The surface this binder covers is mostly helical, a patch of methionines and aromatic rings with polar and charged side chains around it and a phenylalanine on an adjoining loop. It belongs to an HPt domain-containing protein from Sphingobacterium. The binder is a 64-residue miniprotein that meets it with two helices and the loop between them.

Target sequence: MSKYLYIQPDLIKNNMFGDDQMIKTFIGMYLTHCQTDFNNLSQAVEQQDLAEISSKAHHMKPTMAYIGAKELHVQFQVLETAARRGTDLALILPLFHDLKKQFNHVMMELDHFYSSLS

Starting binder: SRRAKKRRILAALAFFEEPRERGRRAGTAMFSKEQIKEVIKAIKKLRRMLREIEREMAESGEDD

Predicted complex (target, then binder):
């Protein structure tokens, strides 16, 4: 049994009612959709567009709840609030950098969990 | 418990029924025909489960 530091496989299984095919379908959609949304947030950060940063970070929050990624959920909330309040980009960039590192770890865990379901 | 299960069914339906297709930027190009078929199967199962839990709640008098 693999140990997962950032996602909660038991929560995912429970949310999908223990249906292995439904779990696989969920994760397959999630991996594609979540990466796309994160890329949109990354682009908003690159463009220094505070309104878009806030909007894209807001959009990511319910997505984290499906997989039990509680710390990452908090990080998206912090980023959303900072951007909404017009916080200096020099302060937003480190927040985004740390968030991106954890996001990548979460995606790796989900990919591993998906592979273990065969 | 029945209310909690109903909430989980509704949350799963929300995930599968409202993909980011309203934005329609990446969703259409990124999901295969087979993935869409599996999503439809998941939605049908969840809708059946929703009808069943609602019936059980009505029989037990737990309706809101």
């Amino acid at each position: 049994m693999s140990k997962y530091l950032y996602i909660q496989p038991d929560l995912i299984k429970n949310n999908m009612f223990g249906d292995d095919q439904m779990i696989k379908t969920f994760i397959g959609m999630y991996l594609t959709h979540c990466q796309t949304d994160f890329n949109n947030l990354s682009q908003a950060v690159e463009q220094q567009d505070l309104a878009e940063i806030s909007s894209k970070a807001h959009h990511m929050k319910p997505t984290m709840a499906y997989i039990g990624a509680k710390e990452l959920h908090v990080q998206f909330q912090v980023l959303e609030t900072a951007a909404r309040r017009g916080t200096d980009l020099a302060l937003i960039l480190p927040l985004f950098h740390d968030l991106k590192k954890q996001f990548n770890h979460v995606m790796m865990e989900l990919d591993h969990f998906y592979s273990s379901l065969s | 418990s029945r209310r909690a299960k109903k909430r989980r069914i509704l949350a799963a339906l929300a995930f599968f029924e409202e993909p980011r297709e309203r934005g329609r930027r990446a969703g259409t190009a990124m999901f295969s025909k087979e993935q869409i078929k599996e999503v439809i199967k998941a939605i049908k199962k969840l809708r059946r489960m929703l009808r069943e839990i609602e019936r059980e709640m009505a029989e037990s008098g737990e309706d809101d």

Each round makes one edit to the current lead, the best binder so far, and is judged against it. All structures and outcomes here come from a prediction model, so real binding may differ.

Binder V39, on the second helix, rests against target M29. What happens when V39A trims it to a single methyl group?

Prediction: Predicted binding is stronger, and V39A is carried forward. The alanine still reaches target M29, and binder M30, in the loop, picks up a contact with target H33. A smaller side chain may let the binder settle more comfortably around the target's methionine.

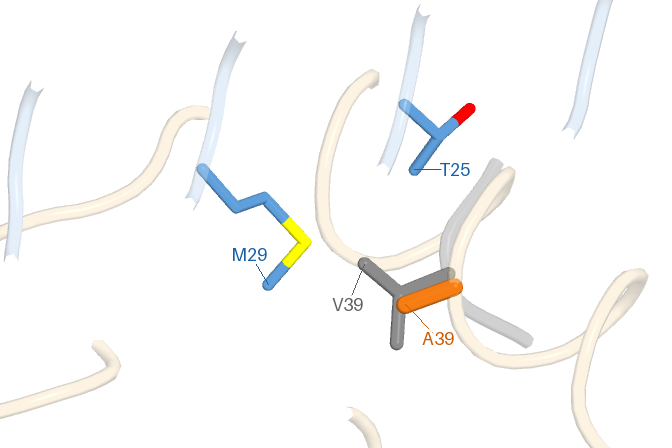
V39A beside target T25 and M29, with the old side chain in gray, the new one in orange and the target's residues in blue. Dashes in these pictures mark polar contacts in a single prediction; the description keeps to bonds found in a majority of the models.

Next door, binder E38 lies against target Q21 and T25. How does E38V, which swaps a long acidic side chain for a short branched one, fare?

Prediction: It underperforms in silico. Valine keeps target T25 but loses Q21, and binder M30 parts from target H33. These polar neighbours probably make a poor setting for a purely hydrophobic group.

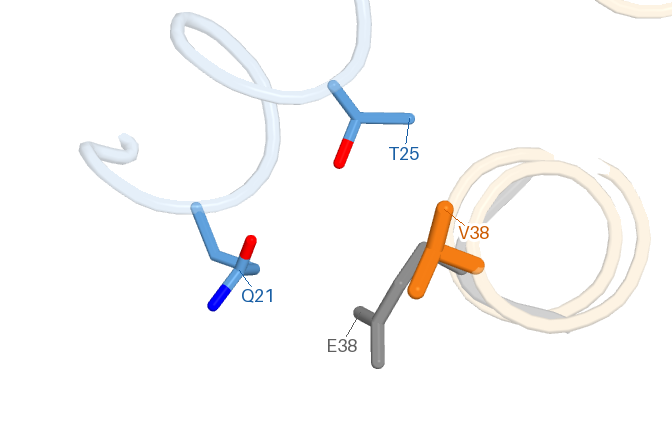
E38V with target Q21 and T25.

On the first helix, binder A12 only grazes target N15, M16 and F17. What does A12F do by putting a ring there?

Prediction: The design comes out behind. The ring does engage target N15, M16, F26 and Y66, and binder R8 gains target N15, while binder M30 loses target H33. The added contacts don't explain the result, though the bulk may disturb the fit elsewhere.

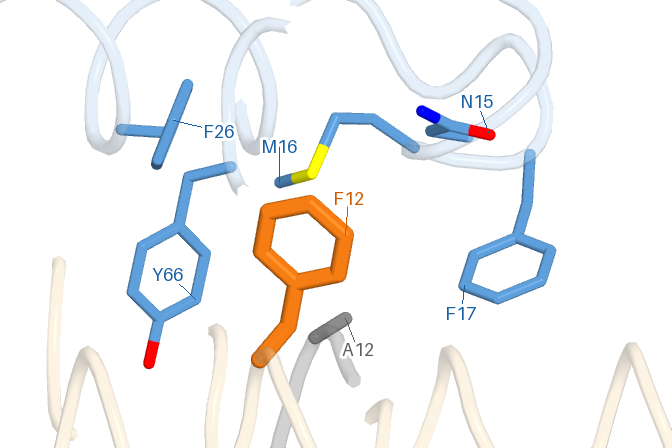
A12F among target N15, M16, F17, F26 and Y66.

Back at binder E38, beside target Q21 and T25, what if E38D shortens the side chain but keeps its charge?

Prediction: The edit is predicted to be tolerated, with no real gain, so E38 stays. Aspartate touches target T25 and gives up Q21, just as valine did. That suggests valine's trouble lay in its chemistry or shape more than in the missing contact.

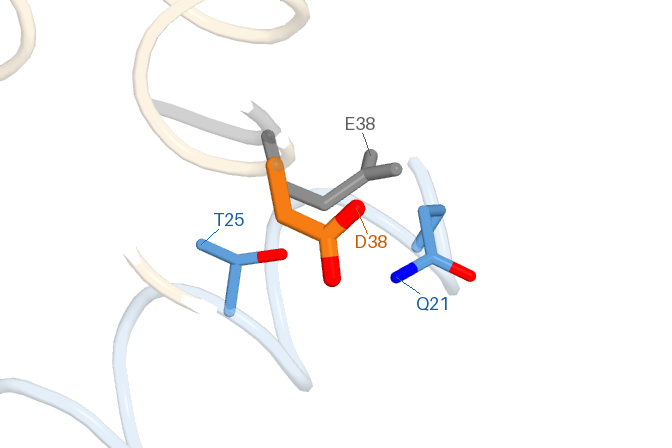
E38D with target Q21 and T25.

Binder A39 sits against target M29. Does adding a hydroxyl through A39S change anything?

Prediction: Predicted binding is about the same, and the current lead keeps alanine. Serine holds the contact with target M29, so small size seems to count for more here than strict hydrophobicity.

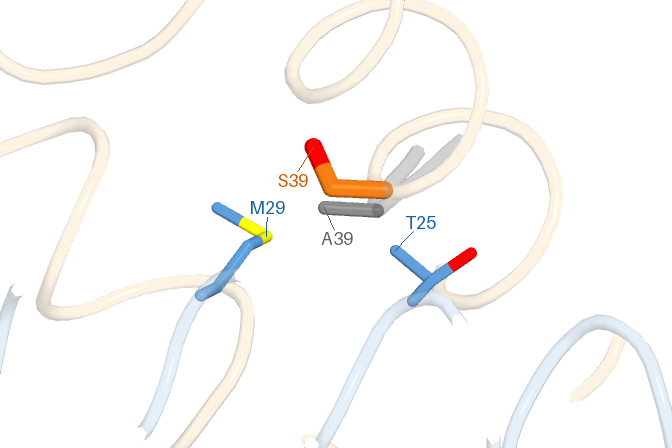
A39S near target T25 and M29.

Further along the second helix, binder M49 leans on F17, the phenylalanine in the target's loop. What follows from M49E?

Prediction: The design is predicted to bind far worse. Glutamate finds no lasting contact with the target, and binder M30 loses target H33. Methionine can mould itself to an aromatic ring, whereas a carboxylate prefers water and probably leaves that part of the ring uncovered.

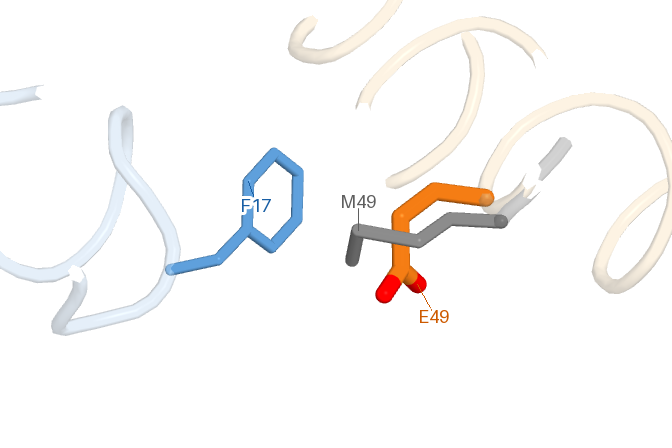
M49E beside target F17.

Binder A42 touches target M22. How does the longer, flexible side chain of A42M do in its place?

Prediction: It finishes about level in silico and is not kept. The methionine spans target Q21, M22 and T25, but binder F16 loses target M29 and binder E38 loses target Q21. The gains and losses may simply cancel.

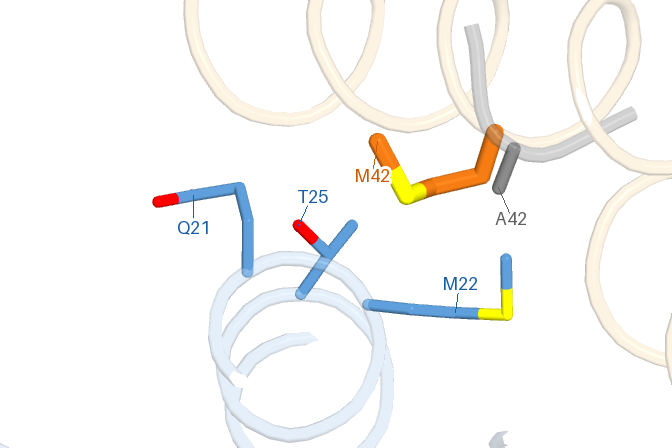
A42M with target Q21, M22 and T25.

Binder I9 meets target F17 from the first helix. What is the effect of I9V, which removes one carbon?

Prediction: There is little change in predicted binding, and isoleucine stays. Valine still reaches target F17. Binder M30 loses target H33 here too, which suggests that this loss alone does not account for the earlier setbacks.

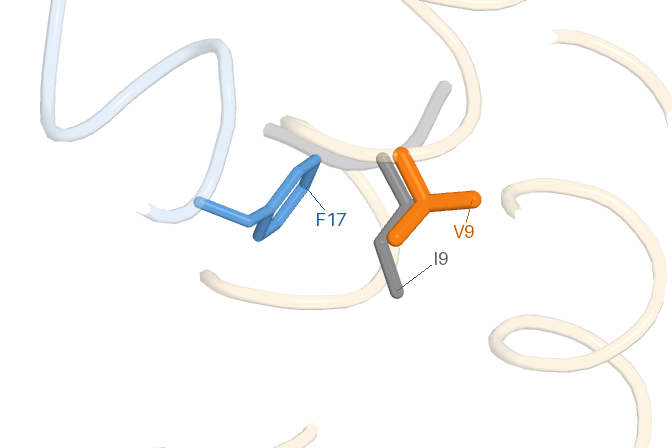
I9V beside target F17.

Binder P19 lies within the first helix and has no consistent contact with the target. What does P19L bring?

Prediction: The edit outperforms the current lead in silico and joins V39A. Leucine lies against target M29 and H33, adding hydrophobic contact where proline offered none. It also restores a backbone NH, which may steady the helix, and this round cannot separate the two effects.

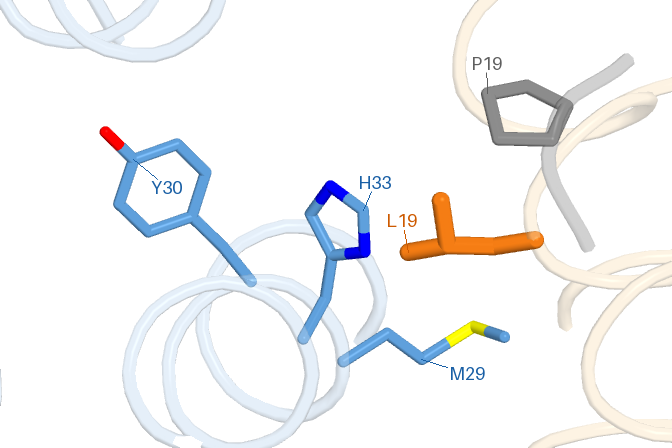
P19L with target M29, Y30 and H33, the old binder overlaid on the new pose.

With leucine now at position 19, binder I9 still rests on target F17. How does I9V play out in this setting?

Prediction: Once again it is predicted to be tolerated, and I9 is retained. Valine keeps the contact with target F17, so either branched hydrophobic residue appears to serve.

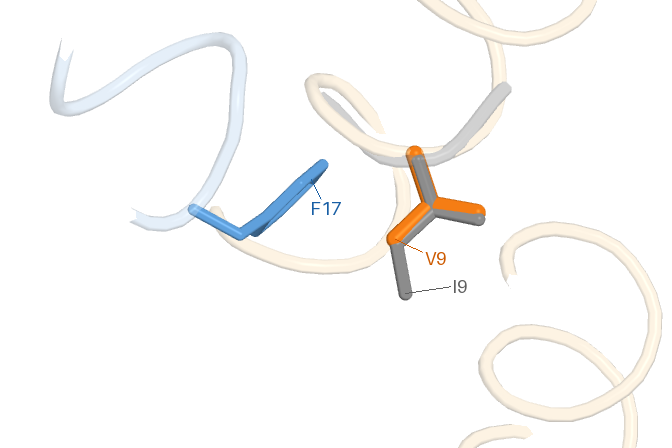
I9V and target F17, in the binder carrying P19L.

In the binder's loop, F31 covers target M29 and T32. What happens when F31A takes away the ring?

Prediction: Predicted binding is weaker. Alanine makes no dependable contact, binder F15 loses target M29, and binder M30 loses its contact with target T32. The ring probably helps hold the loop against the target as well as covering the methionine.

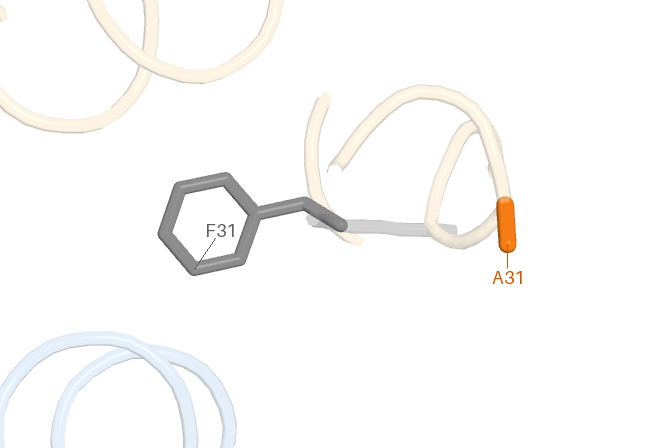
F31A, with the old binder overlaid on the new pose and no target residue near enough to draw.

Binder Q35, on the second helix, also borders target M29. Does turning its amide into an acid with Q35E matter?

Prediction: The two designs are about even in the prediction, so Q35 remains. Glutamate keeps target M29, although binder M30 slips off target T32. The contact may rely on the carbon stem that both side chains share.

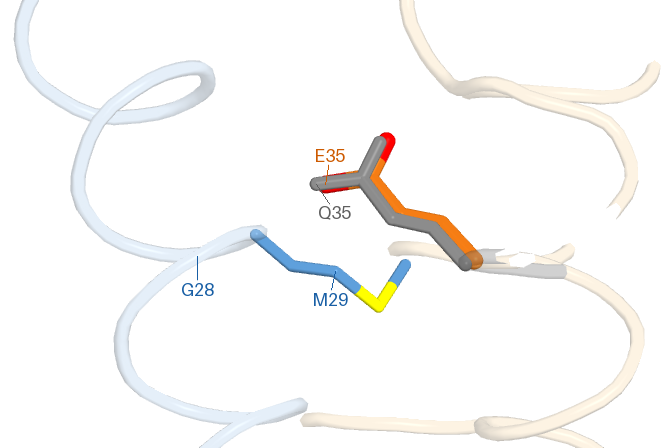
Q35E near target G28 and M29.

Binder R8 hydrogen-bonds to the backbone of target N14 and lies along target F17. How does the aromatic replacement R8F compare?

Prediction: It comes out far behind. Phenylalanine still touches target F17, but the hydrogen bond is gone and binder F15 loses target M29. Arginine likely suits this spot because it pairs a long stem for the ring with a polar tip for the backbone.

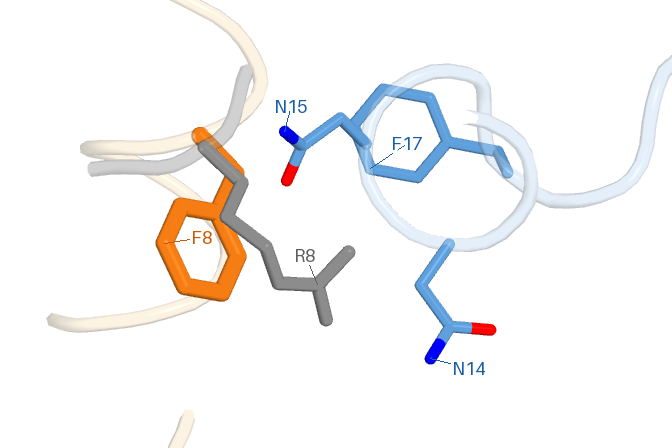
R8F with target N14, N15 and F17.

In the current lead, binder R22 on the first helix rests against target H33, hydrogen-bonds to it and forms a salt bridge with target D37. What does the uncharged R22M do?

Prediction: This edit is predicted to be damaging. Methionine stays against target H33 but makes neither polar interaction, which is the likely cost. Binder F15 also loses target M29, and binder M30 loses target T32.

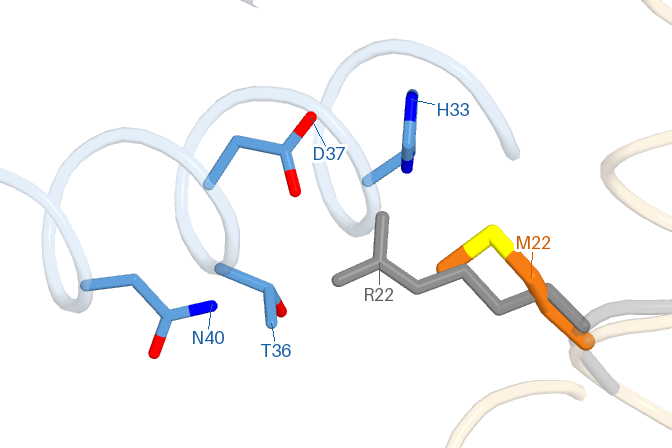
R22M among target H33, T36, D37 and N40.

Binder L46, on the second helix, touches both target F17 and M22. What comes of placing a tyrosine there with L46Y?

Prediction: Predicted binding is much weaker. Tyrosine keeps only target F17. Binder F16 loses target M22, binder F15 trades target M29 for T63, and binder M30 loses target T32. Such scattered changes suggest that the larger, rigid ring shifts the binder on the surface.

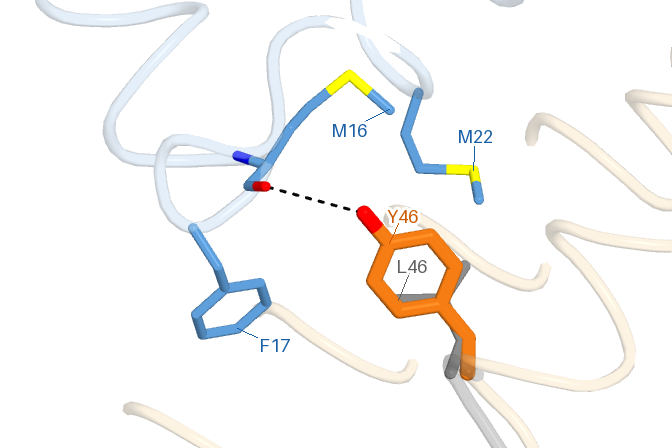
L46Y with target M16, F17 and M22.

Binder A39 remains in contact with target M29. How does A39I, with its larger hydrophobic surface, perform?

Prediction: It underperforms by a wide margin in silico. Isoleucine touches target M29, but binder F15, F16 and M30 lose target M29, T25 and T32, respectively. Crowding would fit the whole series, in which alanine and serine are comparable, valine trails and isoleucine trails badly.

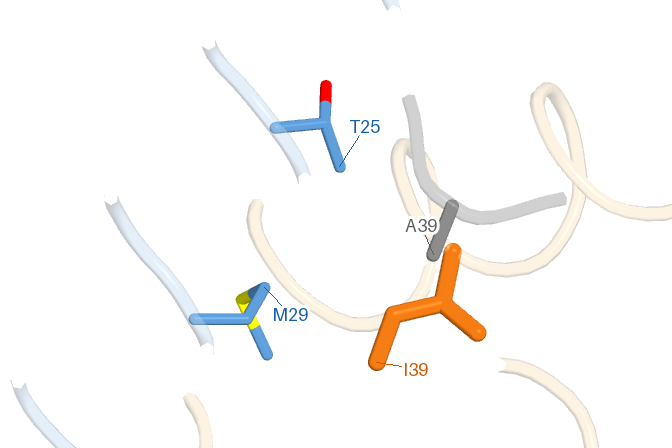
A39I near target T25 and M29.

Binder R22 engages target H33 and D37. What if R22K supplies its positive charge from an amine?

Prediction: The design is predicted to bind about as well, and arginine stays. Lysine preserves the contact and hydrogen bond with target H33 and the salt bridge with D37. Set beside the methionine result, this points to a positive, hydrogen-donating tip as the useful feature.

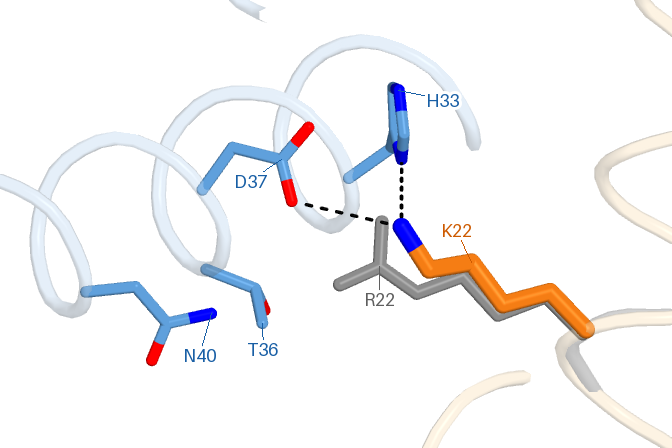
R22K among target H33, T36, D37 and N40.

The best design overall is V39A/P19L. It is predicted to bind far better than the starting binder, and its interface is modelled with confidence.

Final binder: SRRAKKRRILAALAFFEELRERGRRAGTAMFSKEQIKEAIKAIKKLRRMLREIEREMAESGEDD

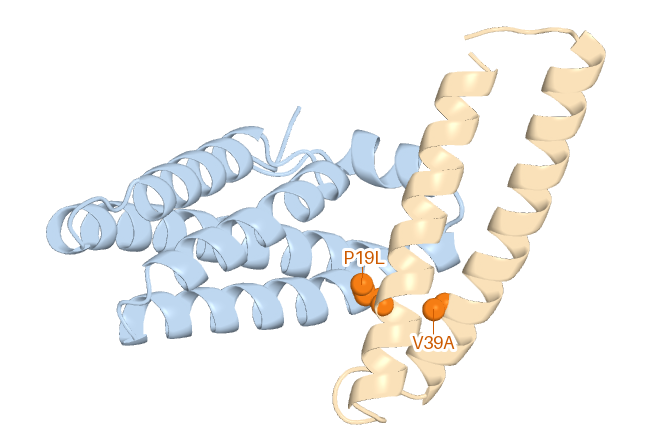
The whole final complex, with the target in pale blue, the binder in pale orange and the side chains changed by V39A/P19L as orange spheres.

For this target, the predictions favor hydrophobic cover over its F17, M22 and M29. Binder F15 and F16 lie at the heart of the modelled interface, among the target's methionines and aromatic rings, although neither was edited. Around target F17, the preferred binder residues are methionine at 49, leucine at 46, and isoleucine or valine at 9. Around target M29, they are leucine at 19, the phenylalanine ring at 31, and something as small as alanine or serine at 39.

At the polar edges, the predictions favor arginine at binder position 8, reaching the backbone of target N14, and arginine or lysine at binder position 22, facing target H33 and D37. Either acidic residue serves at binder position 38, while 35 accepts glutamine or glutamate and 42 accepts alanine or methionine.

In the binder, the predictions argue against bulky rings at 12 and 46, branched side chains at 39, proline at 19, an acid at 49, stripping the ring from 31, and hydrophobic replacements at 8, 22 and 38. Extra contact alone is not enough: a side chain seems to help only when it also leaves its neighbours room to sit against the target.